# Fitting a nanobody to an Immunity protein 35 domain

A phenylalanine on a helix presents its aromatic ring at the site studied here, with loops and a pair of arginines nearby. The target is an Immunity protein 35 domain-containing protein from Streptomyces, possibly just one domain of it, and the binder is a nanobody. All structures and changes in binding are computed, not measured.

Target: MISQNDAFDAARTFLAGTEAGRTYTIVLQPELSTEHPIAWLVRFDSQEHLDTGDFTKAPFTRLVVVPKNGSAAHFPPSHLPVAEYLDRVARGEWPPNKA

Starting nanobody: QVQLVESGGGVVQPGRSLRLSCAASGFTISDAPMGWYRQAPGKQRELVASIRPGTGKTNYADSVKGRFTISRDNSKNTMYLQMNSLKPEDTAVYYCATWLDTGDYYLRYWGQGTQVTVSS

The predicted pose of the binder on its target:
Amino acid sequence: MISQNDAFDAARTFLAGTEAGRTYTIVLQPELSTEHPIAWLVRFDSQEHLDTGDFTKAPFTRLVVVPKNGSAAHFPPSHLPVAEYLDRVARGEWPPNKA
Amino acid sequence: QVQLVESGGGVVQPGRSLRLSCAASGFTISDAPMGWYRQAPGKQRELVASIRPGTGKTNYADSVKGRFTISRDNSKNTMYLQMNSLKPEDTAVYYCATWLDTGDYYLRYWGQGTQVTVSS
Repeated sequence: MISQNDAFDAARTFLAGTEAGRTYTIVLQPELSTEHPIAWLVRFDSQEHLDTGDFTKAPFTRLVVVPKNGSAAHFPPSHLPVAEYLDRVARGEWPPNKA
Repeated sequence: QVQLVESGGGVVQPGRSLRLSCAASGFTISDAPMGWYRQAPGKQRELVASIRPGTGKTNYADSVKGRFTISRDNSKNTMYLQMNSLKPEDTAVYYCATWLDTGDYYLRYWGQGTQVTVSS
């Protein structure tokens, strides 16, 4: 079970390896970050967007999912609201039925 | 439905002024970041000016500082760009834009653009 502070560290490490982390100066936003029963939801933006208001410099995805069980931090699927995704994972219903 | 409609473009001589308007619907402009962008032929679209929700703090590209002013009229849900001392280099299609924060990602909306041509 990882703490919220551990989740911020995991999110920074994950983002450093992503296109967003290579393109932008990542800023975690603890005041906008939330908790789901099985994961920490870490919000972030780019300093470039925050400084200029130029939304073409904002990352499209603003959220990292950090599972509380210590599984890898990841971006949520882009076709679902994140709460629905996590509810399915929590019920053992992810991935969808595959016969 | 979020919609942004620009108007006010045209052909003007160097040194003259234009005011662009961006009529917004489907959201309250004081609640969202908004900006003006421009794209000249053969160039990338670039930020000209932005205005933050709430405080209304503005930011400008260096090339337009002191000449252009972004503003909004919340009662008309309309953003403006006052463009003074126009130069041939300002010739471009001008777009208004907003990005709505859903919490998980930004939803990005662009207007269709209005042409500004500065030429003698």

Numbering runs sequentially along each chain and follows no antibody scheme. The nanobody meets the target with its framework and its binding loops CDR2 and CDR3. Each round mutates the parent sequence, meaning the best design so far.

## CDR3 and CDR2 across the site

Round 1 changes threonine 98 to isoleucine in CDR3, where the threonine only grazes target Phe55. Does this undermine what the parent sequence already does well?

Prediction: Yes, it undermines it, and Thr98 stays. The variant cannot be placed reliably on the target, so no contacts explain the loss.

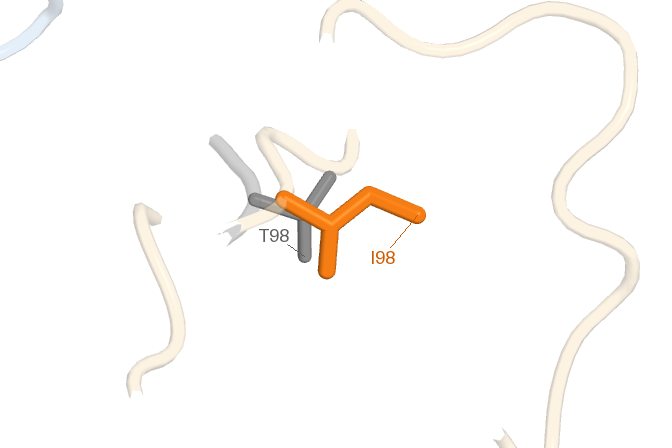
Threonine 98 to isoleucine is overlaid on the parent pose, with the old side chain gray and the new orange; target residues, blue in other close-ups, are too distant to appear. In every panel, a dashed line is a polar contact in that particular model; the text follows the consensus of the predictions, so the two can differ.

Round 2 changes glycine 103 to glutamine in CDR3. The glycine backbone hydrogen-bonds to target Arg43. Would this variant be preferred over the parent sequence?

Prediction: No, the parent is expected to bind better. The variant's binding mode is uncertain, but the loop may need glycine's flexibility or small size here.

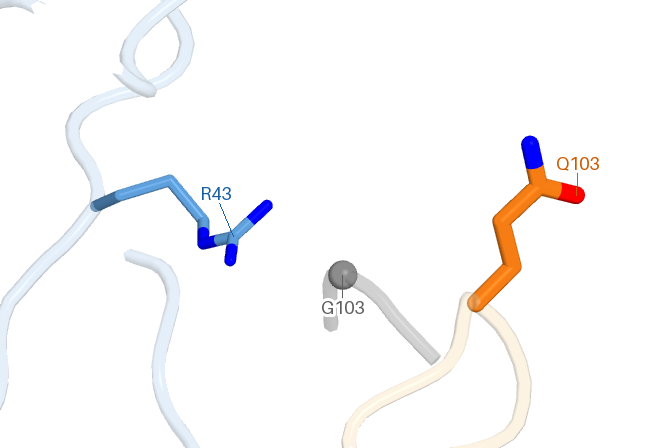
Glycine 103 to glutamine is overlaid on the parent pose beside target Arg43.

Round 3 changes serine 50 to histidine in CDR2. The serine hydrogen-bonds to the backbone of target Thr52 and rests against Gly53. What is the verdict?

Prediction: Strongly detrimental. No dependable complex emerges, though a plausible inference is that a ring cannot fit so close to the target backbone.

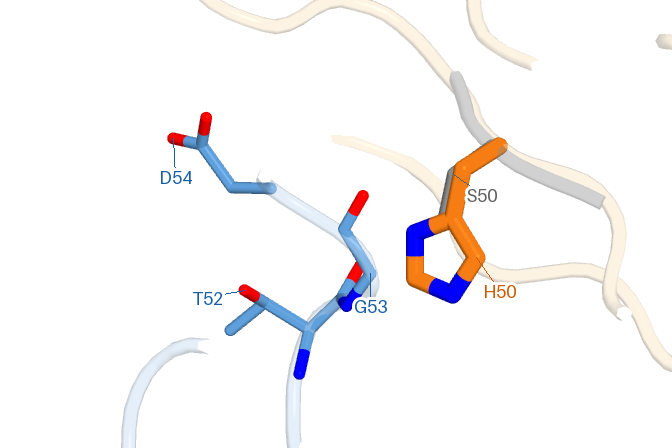
Serine 50 to histidine is overlaid on the parent pose near target Thr52, Gly53 and Asp54.

Round 4 changes tryptophan 99 to methionine and arginine 108 to asparagine, both in CDR3. The tryptophan hydrogen-bonds to target His49 and lies against it, Gly53 and Phe55. The arginine touches target Phe55 and hydrogen-bonds to the Ala58 backbone. Does the pair favour or disfavour binding?

Prediction: It disfavours binding in the model, and neither mutation is kept. Their contacts are unresolved, and the blame cannot be assigned to either alone.

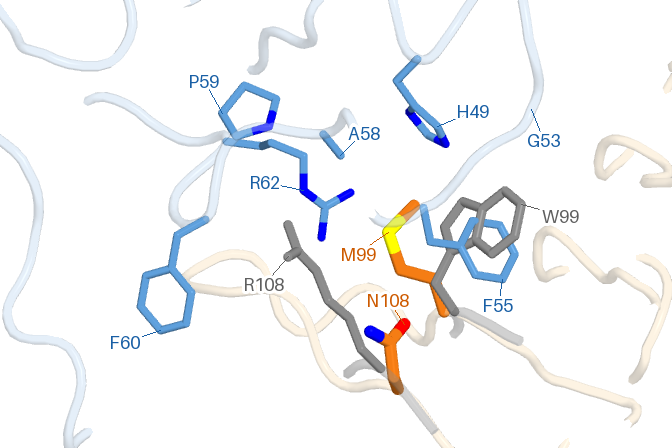
Tryptophan 99 to methionine and arginine 108 to asparagine appear with target His49, Gly53, Phe55 and Ala58.

## CDR3 along the target's Phe60 loop

Round 5 changes tyrosine 105 to histidine. The tyrosine leans on target Phe60. Does this undermine the parent's fit?

Prediction: No, it builds on it, and His105 joins the parent sequence. Histidine also leans on target Phe60, so the contacts do not explain the gain. Its smaller ring may sit more comfortably beside this loop.

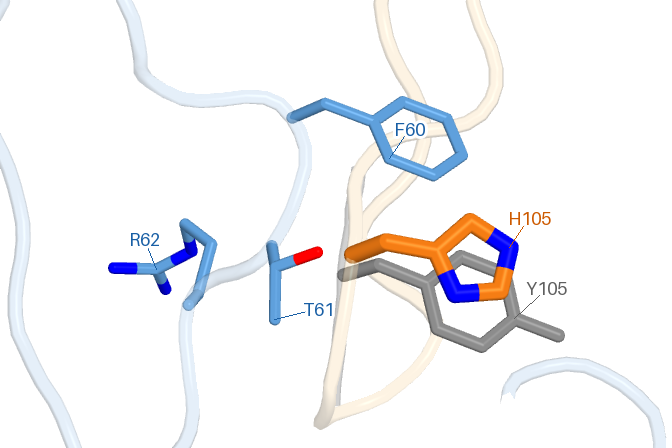
Tyrosine 105 to histidine appears with target Phe60, Thr61 and Arg62.

Round 6 changes aspartate 104 to threonine. The aspartate shares a backbone-to-backbone hydrogen bond with target Arg62 and touches Leu63 and Val82. Would the variant be preferred?

Prediction: Yes, it is expected to bind better, and Thr104 is carried forward. The contacts are unchanged. A neutral side chain probably suits these hydrophobic neighbours better, since a carboxylate is costly to withdraw from water.

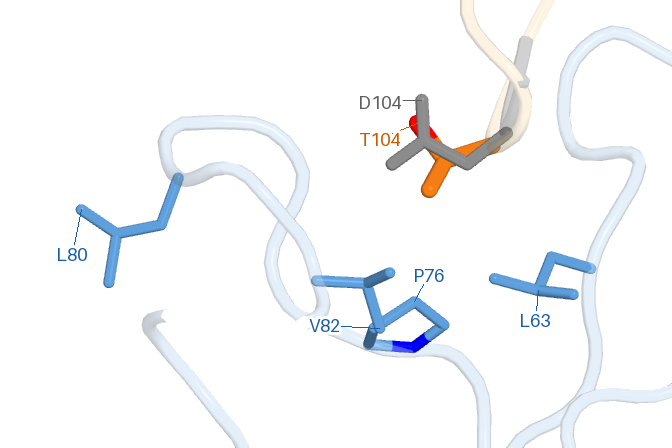
Aspartate 104 to threonine appears with target Leu63, Pro76, Leu80 and Val82.

## Around the target's His49 and Phe55

Round 7 changes threonine 98 to isoleucine in the updated parent, where the threonine still just brushes target Phe55. What is the verdict?

Prediction: Detrimental. Isoleucine makes the same marginal contact. Binder His105 gains contacts with target Thr61 and Ser78, but binder Ser50 loses its hold on target Thr52 and Gly53, and binder Arg52 its bond to target Leu50. The bulkier residue may act indirectly, shifting how the nanobody sits.

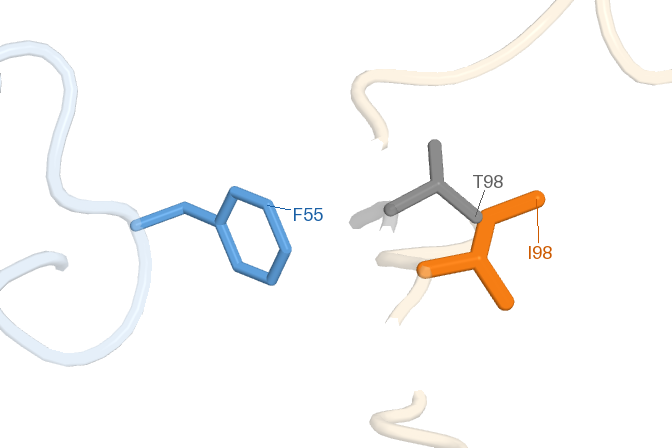
Threonine 98 to isoleucine appears near target Phe55.

Round 8 changes arginine 52 to tryptophan in CDR2. The arginine hydrogen-bonds to the backbone of target Leu50. Does this favour or disfavour binding?

Prediction: It does neither, so Arg52 stays. Tryptophan lies against target His49, Leu50 and Gly53, and that packing may roughly repay the lost hydrogen bond.

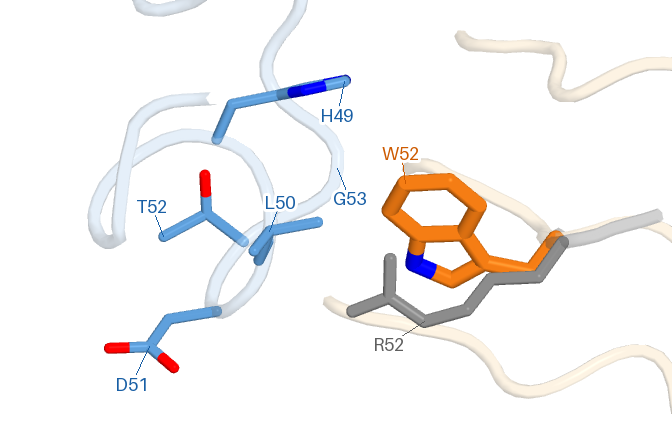
Arginine 52 to tryptophan appears with target His49 through Gly53.

Round 9 changes tyrosine 106 to phenylalanine in CDR3. The tyrosine hydrogen-bonds to target Asp45 and Arg62, nestles among His49, Ala58 and Arg62, and pairs its backbone with that of Phe60. Does removing its hydroxyl undermine the interface?

Prediction: No, the variant keeps pace, though Tyr106 stays. Phenylalanine retains the backbone bond and the packing against target Ala58 and Arg62, while losing the other contacts. The hydroxyl therefore seems to add little, perhaps because water can satisfy its partners about as well.

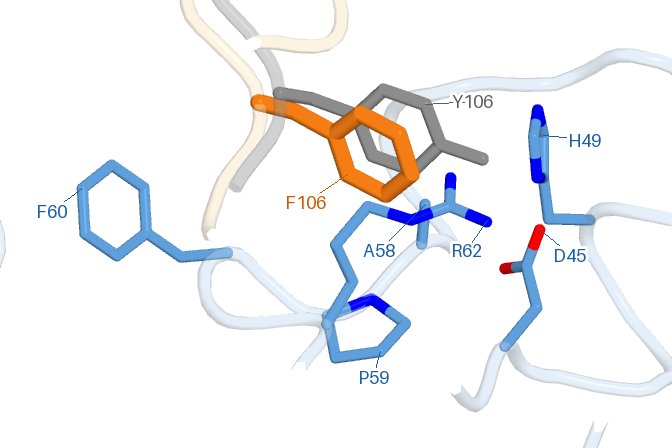
Tyrosine 106 to phenylalanine appears with target Asp45, His49, Ala58, Phe60 and Arg62.

Round 10 changes tryptophan 99 to leucine. The tryptophan covers target His49, Gly53 and Phe55 and hydrogen-bonds to His49. Would this variant be preferred?

Prediction: Yes, its modelled binding is better, and Leu99 is adopted. Leucine touches target His49, Phe55 and Ala58. Elsewhere, binder Pro33 in CDR1 reaches target Phe55 while framework Trp110 leaves it, among other shifts. A compact hydrophobic side chain may let the surfaces settle together, outweighing the lost hydrogen bond.

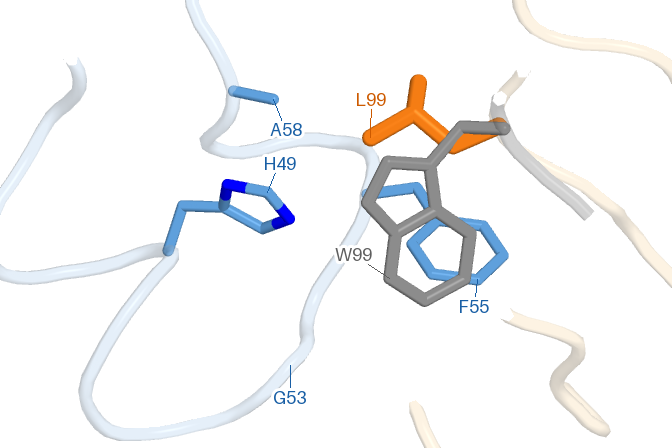
Tryptophan 99 to leucine appears with target His49, Gly53, Phe55 and Ala58.

## CDR3 around the target's Arg43 and Arg62

Round 11 changes glycine 103 to glutamine, in a parent where the glycine only skims target Arg43 and Leu63. What is the verdict?

Prediction: Detrimental. Glutamine reaches target Val82 and binder Asp101 settles against target Arg62, but binder Arg108 leaves target Phe55. Losing in both backgrounds suggests that glycine's effect on loop shape matters more than an added contact.

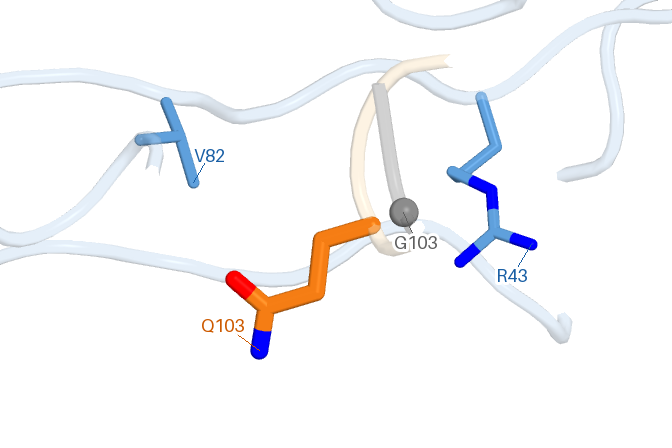
Glycine 103 to glutamine appears with target Arg43 and Val82.

Round 12 changes tyrosine 106 to glutamine. The tyrosine retains its hydrogen bonds and is now surrounded by target Asp45, His49, Ala58, Pro59 and Arg62. Does the mutation favour or disfavour binding?

Prediction: It disfavours modelled binding. Glutamine hydrogen-bonds to target Arg62 and the backbones of Pro59 and Phe60, but of the ring's packing partners only Arg62 remains. Since phenylalanine is tolerated, the likely requirement is an aromatic ring that fills this space.

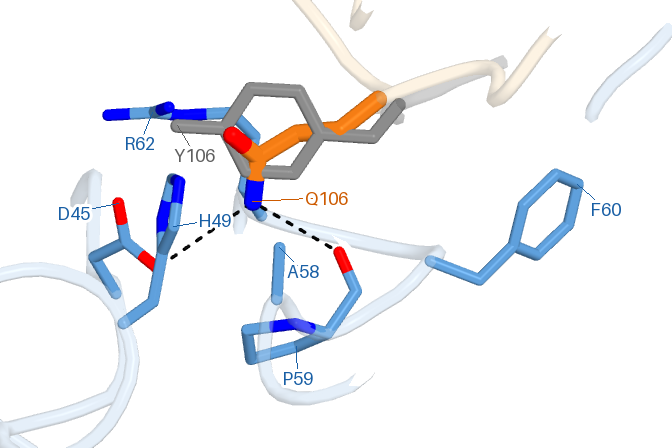
Tyrosine 106 to glutamine appears with target Asp45, His49, Pro59, Phe60 and Arg62.

Round 13 changes alanine 97 to leucine and threonine 104 to serine. The alanine, at the base of CDR3, touches target Phe55. The threonine bonds backbone to backbone with target Arg62 and meets Leu63, Pro76 and Val82. Does the pair undermine the parent's fit?

Prediction: No, it builds on it, and both mutations are carried forward. Leu97 offers target Phe55 a larger hydrophobic partner, and binder Ser50 takes over from Tyr37 in packing against that ring. Ser104 keeps the backbone bond but packs only against target Leu63. This round alone cannot divide the credit.

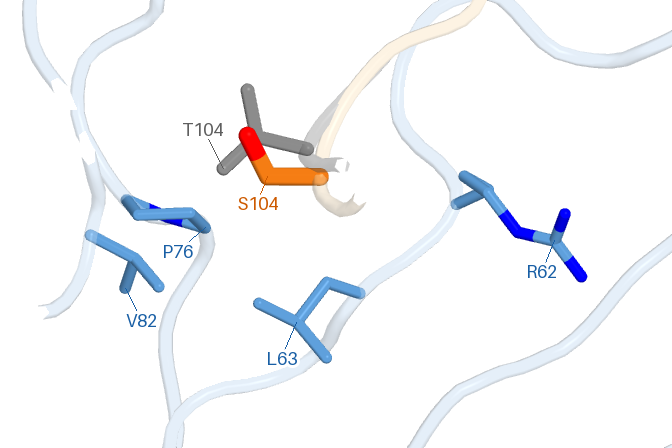
Threonine 104 to serine appears with target Arg62, Leu63, Pro76 and Val82.

Round 14 changes serine 104 to threonine, leaving Leu97 in place. The serine touches target Leu63 and bonds to the Arg62 backbone. Would this variant be preferred?

Prediction: No, the parent is expected to bind better, which isolates a benefit of serine in this background. Threonine regains target Val82, and binder Asp101 gains a salt bridge to target Arg43, yet binder His105 loses target Pro76. The contacts give no clear explanation, though the extra methyl group may crowd the loop.

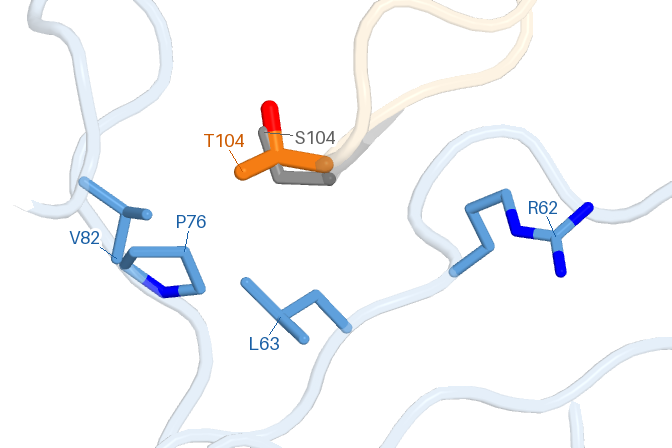
Serine 104 to threonine appears with target Arg62, Leu63, Pro76 and Val82.

Round 15 changes aspartate 101 to phenylalanine. The aspartate forms a salt bridge with target Arg62. What is the verdict?

Prediction: Strongly detrimental. The ring lies against target Arg43 and Arg62 but cannot balance their charge, the likely main cost. Binder Gly103 also loses its bond to target Arg43, and binder Tyr106 parts from target Asp45.

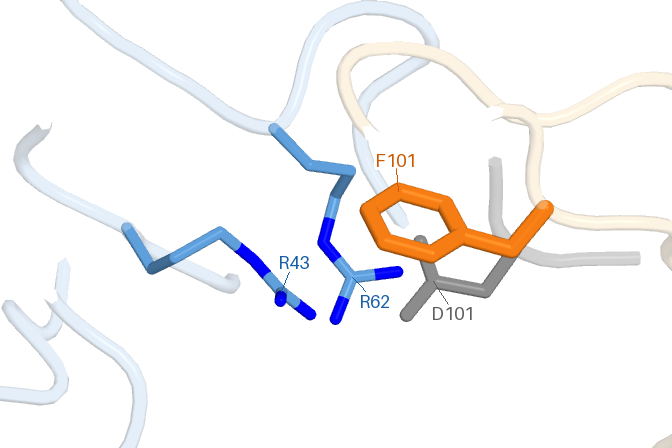
Aspartate 101 to phenylalanine appears with target Arg43 and Arg62.

## The target surface from Thr52 to Ala58

Round 16 changes arginine 108 to lysine. The arginine rests on target Thr56 and hydrogen-bonds to the backbones of Thr56 and Ala58. Does this favour or disfavour binding?

Prediction: It does neither, and Arg108 stays. Lysine loses the bond to target Thr56 but keeps the other contacts, while binder Asp101 gains a salt bridge to target Arg43. Either long, positive side chain seems adequate.

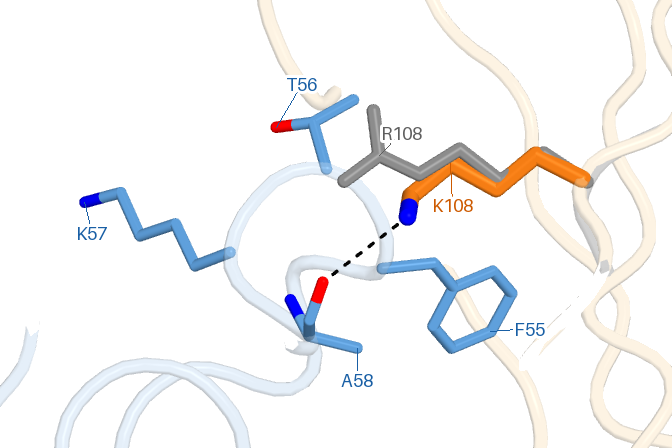
Arginine 108 to lysine appears with target Phe55 through Ala58.

Round 17 changes asparagine 59 to aspartate in CDR2 and tyrosine 106 to lysine. The asparagine touches target Thr52, while the tyrosine fills its niche by target Ala58 and bonds to Asp45 and Arg62. Does the pair undermine the interface?

Prediction: Yes, severely. Asp59 touches target Thr52 and Gly53. Lys106 keeps the backbone bond to target Phe60 and still meets Ala58 and Arg62, but brings positive charge close to that arginine. Repulsion and the missing ring are plausible causes, although Asp59 may share the blame.

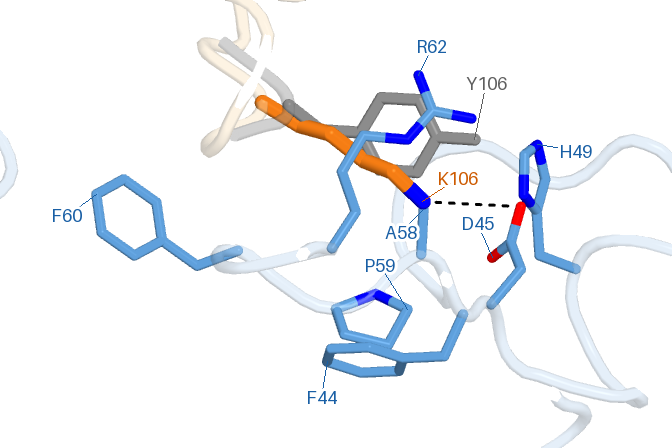
Tyrosine 106 to lysine appears with target Asp45, His49, Ala58, Phe60 and Arg62.

Round 18 changes leucine 99 to isoleucine. The leucine sits against target Phe55 and Ala58. Would this variant be preferred?

Prediction: No, neither is expected to bind better, so Leu99 stays. Isoleucine keeps only target Phe55, and binder Arg108 loses its bond to target Ala58. A compact hydrophobic residue appears to suffice, however it branches.

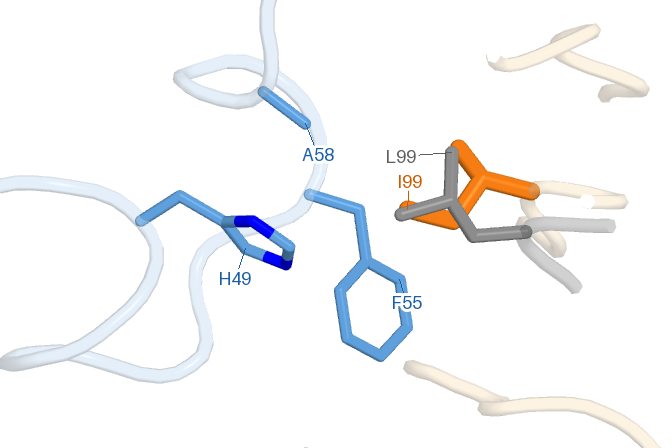
Leucine 99 to isoleucine appears with target His49, Phe55 and Ala58.

## The whole interface

The best design comes from round 13. It carries Leu97, Leu99, Ser104 and His105, has a confidently modelled interface, and is predicted to bind far better than the start.

Final nanobody: QVQLVESGGGVVQPGRSLRLSCAASGFTISDAPMGWYRQAPGKQRELVASIRPGTGKTNYADSVKGRFTISRDNSKNTMYLQMNSLKPEDTAVYYCLTLLDTGSHYLRYWGQGTQVTVSS

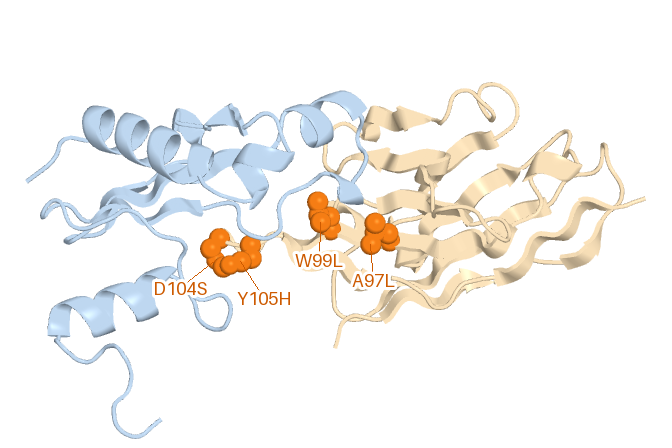
The final complex shows the target in pale blue and the binder in pale orange, with side chains that differ from the start as orange spheres.

Around target Phe55, the predictions favour a compact hydrophobic residue, leucine or isoleucine, at binder position 99. Binder Leu97 and Pro33 also meet that ring, though neither is tested alone, and framework Tyr37 and Leu47 hold neighbouring target Asp54.

Along target Phe60 to Leu63, they favour a CDR3 that bonds backbone to backbone and supplies aspartate at 101 for target Arg62, glycine at 103, a small neutral serine at 104, histidine over tyrosine at 105, and an aromatic ring at 106. There is more latitude at binder position 52, which accepts arginine or tryptophan, and at 108, which accepts arginine or lysine.

The predictions argue against a bulky ring at binder position 50, isoleucine at 98, glutamine at 103, and giving up the negative charge at 101 or the ring at 106. Positive charge beside target Arg62 is probably also best avoided.